Q: The target is a DUF2171 domain-containing protein from Hyphomicrobiales: MTMTLRNLHLPISHRMLVLDARGNRVGRVDGLAEGNEIRLTRDDSPDGVHHYIPLDWVAEIGRSVHLNKCCTEIYRDRA

The starting nanobody, numbered sequentially like the target, is: QVQLQESGGGLVQAGGSLRLSCAASGTDFRRYIFGWYRQAPGKERELVAGILGGSYTIYADSVKSRFTISRDNAKNTVYLQMNSLKPEDTAVYYCAALLVGYDSPAYWGQGTQVTVSS

Folding the sequences together gives this model.
């Protein structure tokens, strides 16, 4: 199911794949979180907790969410 | 918190263009999702266009290819370029700053009138 905020229909769905700038798998969408972040499922978590991606990193949304940041930048901020 | 001030509305003939501006003051401008909404008399307020913190944009079907939303993070300003205007576009246009949260709060500007004459 897609997510809607004040009638703004975001084409981001639960378990949708999230890819970094090089096309590498970052994780899957768990939901949108406070502060306008994507919460990732724990499936790909290196430490068993949810990781978060700011929406301002989103470059494109198609069948997957595509980021404009590389994976090392993504997990370095949370590690 | 964010405070929003719209400008750029007015009277224009059909086929014309207008550019709306939404100046935002406050912290963390890049984290907000911004939307332009409009409300014609007797109708419900409707989404016109939205922009995420990056470059991803969303448009209502009725305005696709004619309207362009953009943001300038350095100037804390959101724009709506409206081309090929039609009388059906006549409405008060509102800028909104959107957060995902417990009650999904939204911060609204005061609105700017756009009137398109035939």
């Amino acid at each position: 199911m897609t997510m809607t905020l004040r009638n703004l229909h975001l084409p981001i769905s639960h378990r949708m794949l999230v890819l970094d700038a090089r096309g590498n798998r970052v994780g899957r969408v768990d939901g949108l979180a406070e502060g306008n972040e994507i919460r990732l499922t724990r499936d790909d978590s290196p430490d068993g907790v949810h990781h978060y991606i700011p929406l301002d990193w989103v470059a494109e949304i198609g069948r997957s969410v595509h980021l404009n940041k590389c994976c090392t930048e993504i997990y370095r901020d949370r590690a | 918190q964010v405070q929003l001030q719209e400008s750029g509305g007015g009277l224009v003939q059909a086929g014309g263009s207008l550019r709306l501006s939404c100046a935002a003051s406050g912290t963390d401008f890049r984290r907000y999702i911004f939307g332009w909404y409009r409300q014609a008399p007797g109708k419900e307020r409707e989404l016109v266009a939205g922009i995420l913190g990056g470059s991803y944009t969303i448009y209502a079907d009725s305005v696709k290819s004619r309207f362009t939303i953009s943001r300038d993070n350095a100037k804390n300003t959101v724009y709506l370029q409206m081309n090929s205007l039609k009388p059906e576009d006549t409405a008060v246009y509102y800028c909104a700053a959107l957060l995902v949260g417990y009650d999904s709060p939204a911060y609204w500007g005061q609105g700017t009138q756009v009137t398109v004459s035939s």

A: All the structures and binding outcomes discussed here are computed predictions, not measurements.

Q: Give me a call on the binder substitution I33K: keep, cut, or indifferent?

A: Cut; predicted binding worsens sharply. In CDR1, I33 rests against the target's N36 and L55, whereas the lysine variant cannot be placed reliably. A charge is probably unwelcome beside that leucine.

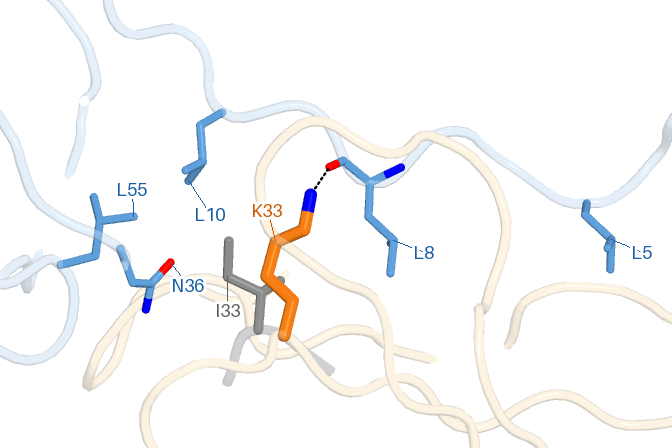
I33K near target L5, L8, L10, N36 and L55, with the old side chain gray, the new one orange and target residues blue. Dashes in these pictures mark polar contacts in a single prediction; the description keeps to bonds found in a majority of the models.

Q: True or false: R31K with V100P weakens binding.

A: True, it is predicted to become much weaker. R31 forms a salt bridge with target E37, V100 touches target L32 and A33, and both backbones hydrogen-bond to target N36. The variant has no dependable binding position. Lysine's shorter reach or proline's constrained backbone could be responsible.

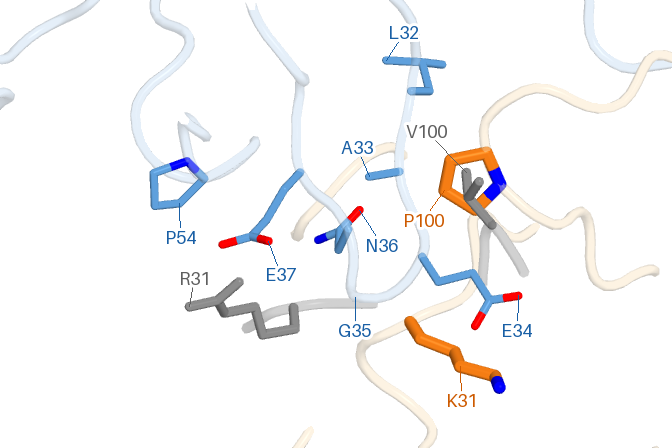
R31K and V100P beside target L32 through E37 and P54.

Q: Does I33A with Y56F give better affinity than the best design so far?

A: No, far poorer predicted affinity, with no trustworthy complex. Alanine trims the side chain that meets target N36 and L55, while phenylalanine removes the hydroxyl from a CDR2 ring lying against target P11, E60 and I61. Their effects cannot be separated here.

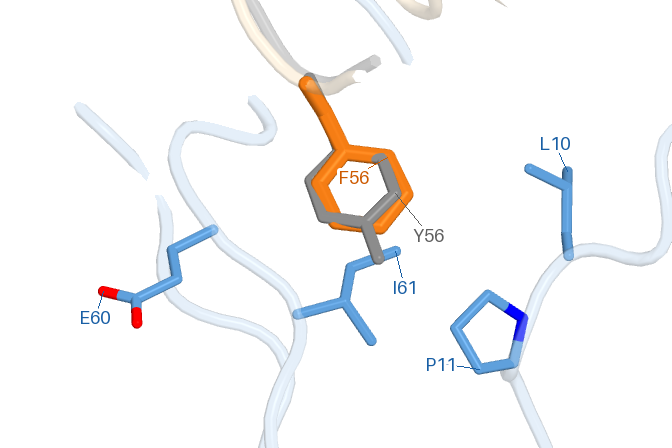
Y56F with target L10, P11, E60 and I61.

Q: What is your call on Y56N alone?

A: Cut; modelled binding worsens greatly, and the binder's placement becomes uncertain. A small polar asparagine presumably cannot cover target P11, E60 and I61 as the broad tyrosine ring does.

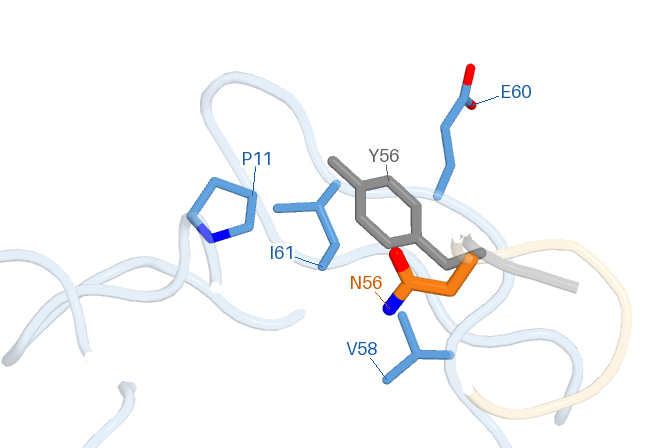
Y56N, laid onto the earlier design's pose, near target P11, V58, E60 and I61.

Q: True or false: P105Q makes this a weaker binder.

A: False, it is predicted to become stronger, and P105Q is carried forward. Both residues at this CDR3 position only graze target R6. Elsewhere, binder L52 gains contact with target L55 and binder L99 with target G35, while binder S104 loses its backbone hydrogen bond to R6. Removing proline may let the loop settle differently.

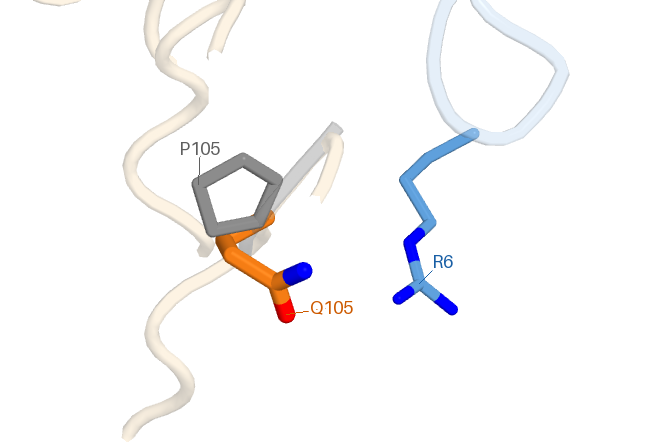
P105Q beside target R6.

Q: Does adding L52Y and Y56F improve affinity?

A: No, expected affinity is much poorer, and no clear binding arrangement emerges. L52 fits against the target's hydrophobic L10, L55 and V58. Tyrosine may be too bulky there, although Y56F could also contribute.

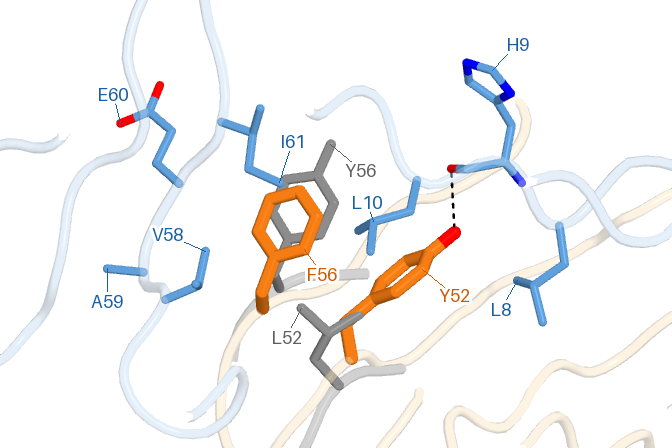
L52Y and Y56F near target L8 through L10 and V58 through I61.

Q: Keep, cut, or indifferent on G54R with L98H?

A: Cut; predicted binding falls steeply, leaving no reliable complex. G54 sits just within reach of target D56, while L98 nestles against target L5, R6 and L8. Polar histidine may suit those leucines poorly, or arginine may not fit where glycine does.

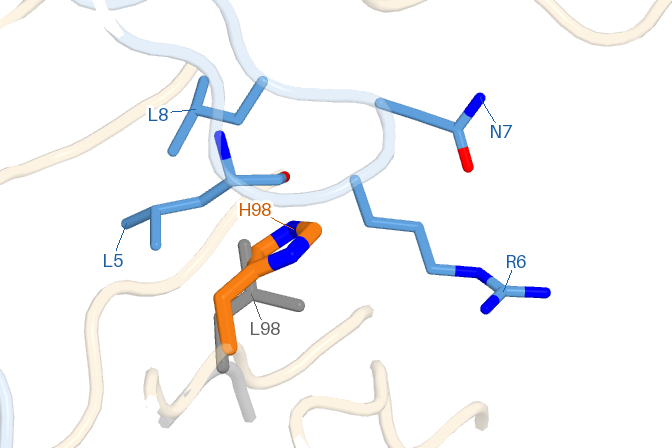
L98H with target L5, R6, N7 and L8.

Q: True or false: V100A weakens binding.

A: False; computed binding barely shifts, and the best design so far stays unchanged. Alanine gives up valine's contacts with target L5, A33 and E34, but still touches L32 and keeps the backbone hydrogen bonds to G35 and N36. Valine's extra contacts apparently add little.

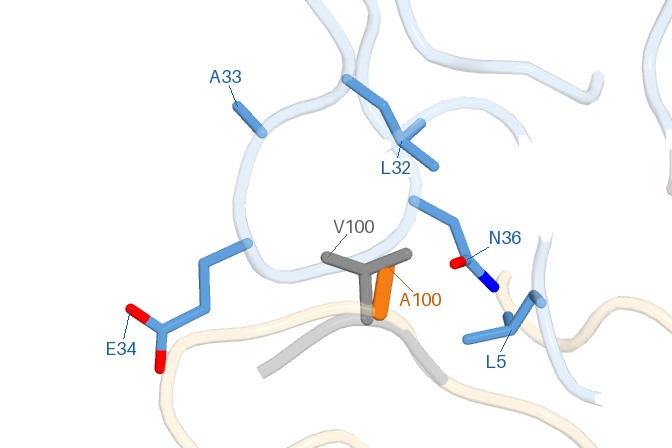
V100A near target L5, L32, A33, E34 and N36.

Q: Do I33V, Y56H and I58M together give better affinity?

A: No, poorer predicted affinity. Binder position 33 trades target N36 and L55 for L5. H56 hydrogen-bonds to the backbone of target I61 but loses P11 and E60, while M58 adds target P11 to L8 and L10. The new contacts seem not to repay the losses, though no single substitution can be blamed.

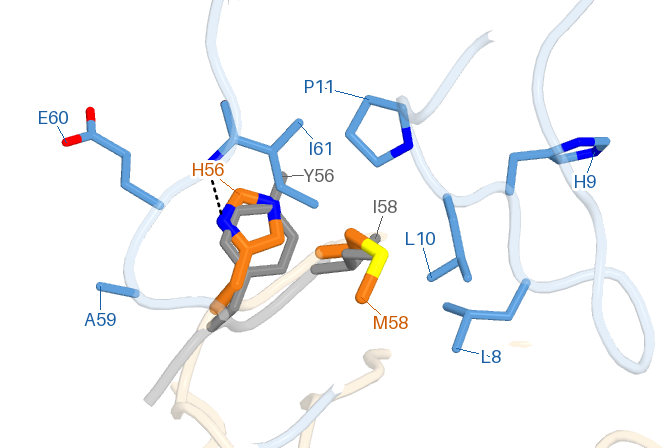
Y56H and I58M beside target L8 through P11 and A59 through I61.

Q: Give me a call on G53K, I58L and S104G.

A: Cut; modelled binding is far worse, with no settled placement. G53 and S104 only skim target D56 and R6, respectively, whereas I58 lies against target L8 and L10. Altered branching there could matter, as could changing loop flexibility by removing one glycine and adding another.

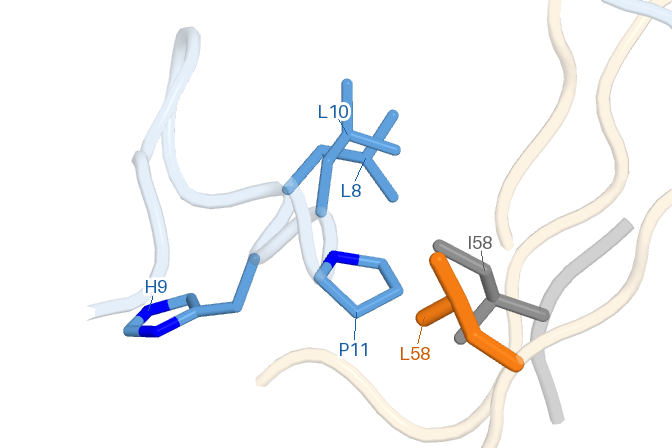
I58L with target L8, H9, L10 and P11.

Q: True or false: R31S with L99S makes a weaker binder.

A: True, much weaker in the prediction. S31 keeps the backbone hydrogen bond to target N36 but loses the salt bridge to E37. S99 gives up leucine's close contact with target G35 and N36, and binder V100 loses target E34. Serine seems too short for one or both jobs.

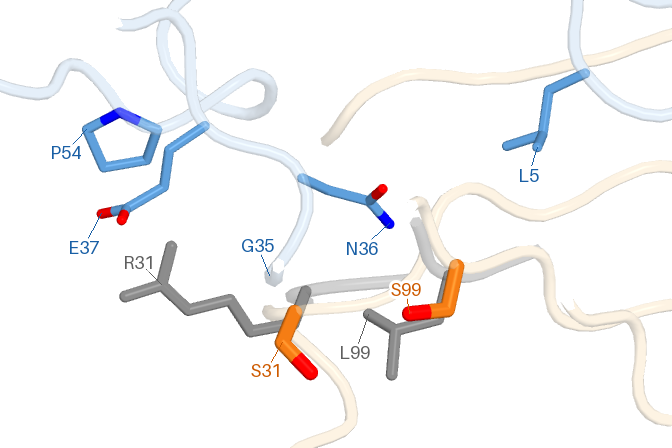
R31S and L99S near target L5, G35, N36, E37 and P54.

Q: Does R31E with G54F beat the best design so far on affinity?

A: No, computed affinity is far poorer, and the complex is too uncertain to inspect. Glutamate would face the acidic target E37, plausibly turning attraction into repulsion. Phenylalanine also adds bulk near target D56.

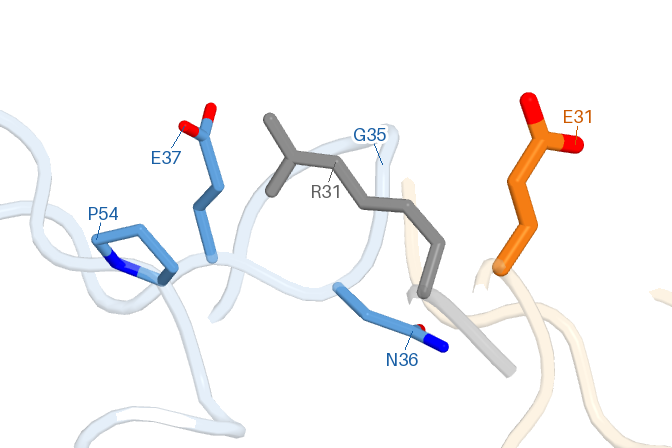
R31E beside target G35, N36, E37 and P54.

Q: Keep, cut, or indifferent on S55K with V100A?

A: Keep; predicted binding improves, and both go forward. A100 again retains target L32 and the backbone bonds to G35 and N36. Since V100A alone is neutral, S55K appears to make the difference, but the contacts don't explain it: S55 brushes target V58 and A59, and K55 has no consistent partner.

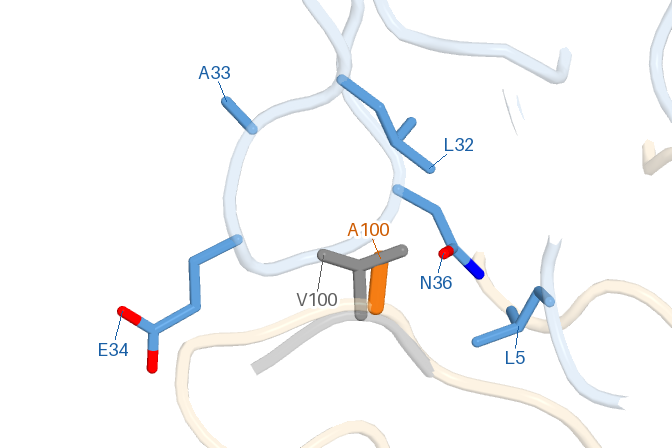
V100A with target L5, L32, A33, E34 and N36.

Q: True or false: L52G weakens this new design.

A: True, it is predicted to bind far more weakly, with no credible docking position. Glycine removes the side chain that meets target L10 and V58, probably leaving a gap over a hydrophobic surface.

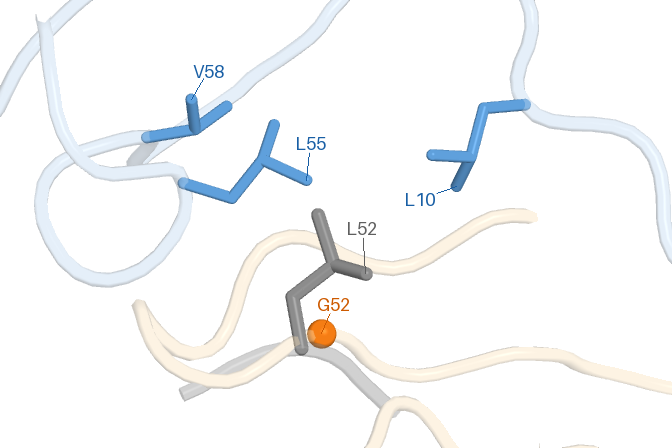
L52G near target L10, L55 and V58.

Q: Do I33V, L52V and A100F give better affinity?

A: Yes, better predicted affinity, and all three are carried forward. F100 spreads across target M3, T4, L5, L8, L10 and L32, keeping the backbone bond to N36 but losing the one to G35. V33 makes only light contact, and V52 shifts to target L55. Binder S104 and W108 pick up target L5 and R6, respectively, while some other contacts go, including binder G54's backbone bond to target D56. The ring's hydrophobic coverage is a plausible cause, but it is not isolated.

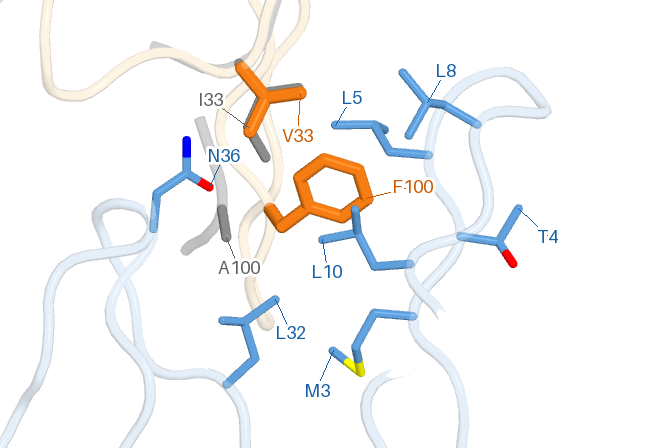
A100F and I33V with target M3, T4, L5, L8, L10, L32 and N36.

Q: What is the call on Y56F with F100G?

A: Cut; expected binding worsens. F56 still meets target P11, E60 and I61. G100 regains the backbone bond to target G35 but loses everything the ring touches, and binder S104 and W108 lose their new contacts. That suggests the ring matters, though a cost from Y56F remains possible.

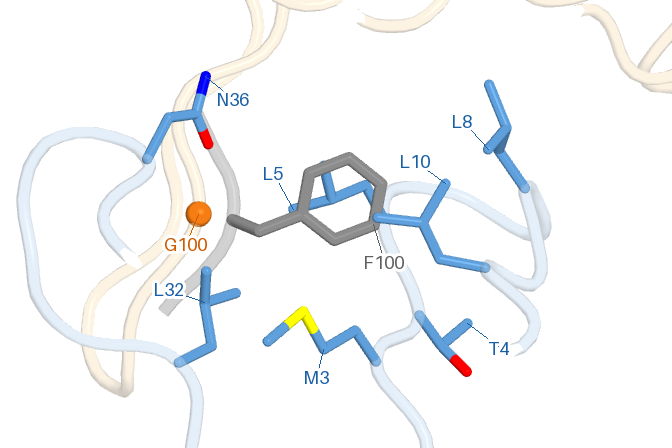
F100G beside target M3, T4, L5, L8, L10, L32 and N36.

Q: True or false: Y32Q with I58L weakens binding.

A: True, modelled binding becomes much weaker. Little changes locally: position 32 still grazes target N36, and position 58 still meets target L8. However, binder R30 loses its salt bridge to target D56, and binder R31 its hydrogen bond to the backbone of target G35. The damage may come indirectly, through a shift in CDR1.

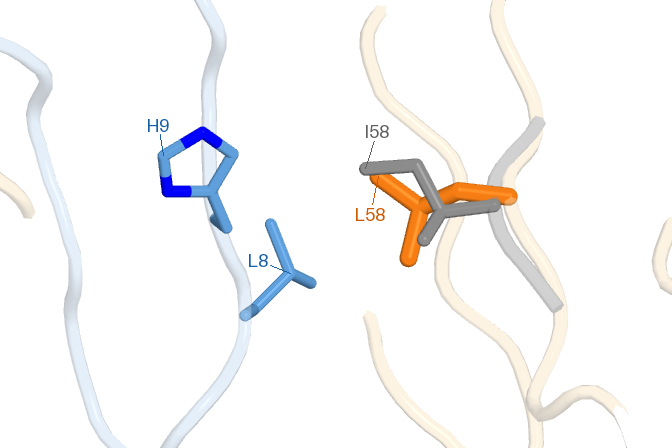
I58L near target L8 and H9.

Q: Does F34L with L99D improve affinity?

A: No, poorer predicted affinity. Either residue at position 34 only brushes target L8. D99 replaces leucine's packing with hydrogen bonds to the backbone of target G35 and N36, but binder R30 loses its salt bridge and binder R31 its hold on G35. The new bonds may come at CDR1's expense.

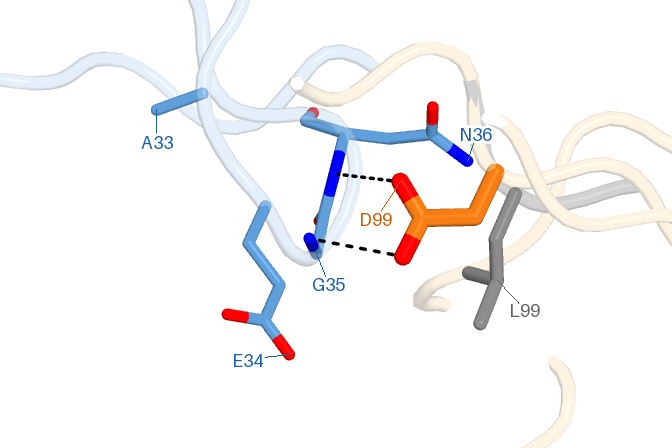
L99D with target A33, E34, G35 and N36.

Q: Keep, cut, or indifferent on L99P?

A: Cut; computed binding worsens severely, and no convincing complex remains. L99 leans on target G35, between two binder residues whose backbones hydrogen-bond to target N36. Proline probably distorts that stretch.

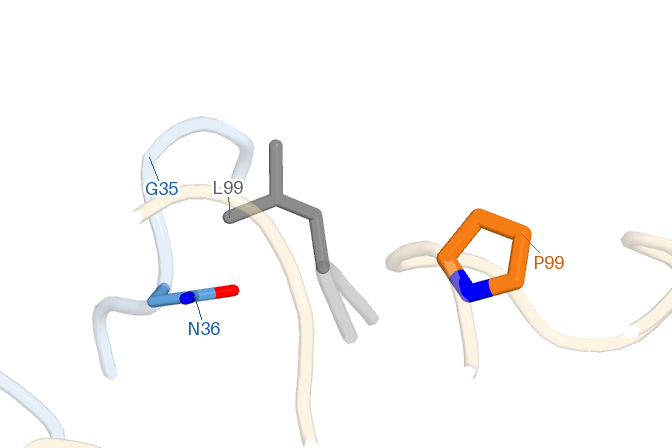
L99P beside target G35 and N36.

Q: Which design is best overall?

A: The one carrying I33V, L52V, S55K, V100F and P105Q. Its predicted binding is far better than the starting design's, and its interface is modelled with confidence.

Its sequence is: QVQLQESGGGLVQAGGSLRLSCAASGTDFRRYVFGWYRQAPGKERELVAGIVGGKYTIYADSVKSRFTISRDNAKNTVYLQMNSLKPEDTAVYYCAALLFGYDSQAYWGQGTQVTVSS

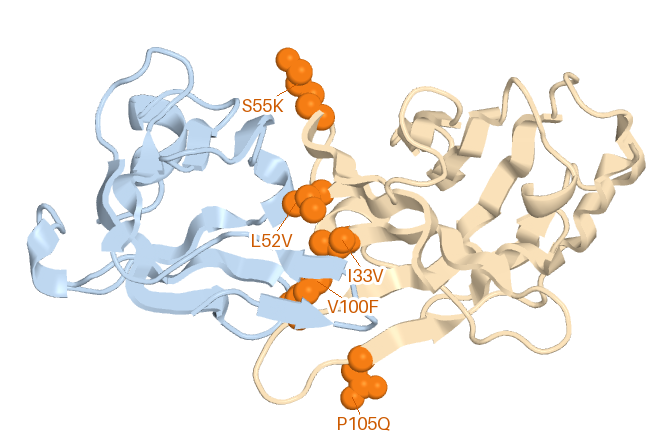
The whole final complex, with the target pale blue, the binder pale orange and side chains that differ from the start as orange spheres.

Q: What does this target want from a binder?

A: The predictions favor hydrophobic coverage of target L5, L8, L10 and L32, supplied by an aromatic F100 together with L98. They also favor tyrosine at binder position 56 against target P11, E60 and I61, modest aliphatic side chains at 33 and 52, and retaining isoleucine at 58. Around these, binder R30 and R31 pair with target D56 and E37, the CDR3 backbone hydrogen-bonds to target E34 and N36, and the binder's framework Y37 and W108 meet target R6. Glutamine at 105 and lysine at 55 are favored for less obvious reasons, although K55 does touch target A59 in the final design.

The clearest things to avoid are lysine at 33, glycine at 52, asparagine at 56 and proline at 99. Variants that replace R31 or disrupt either salt bridge are also predicted to bind worse, though that evidence comes only from combined substitutions.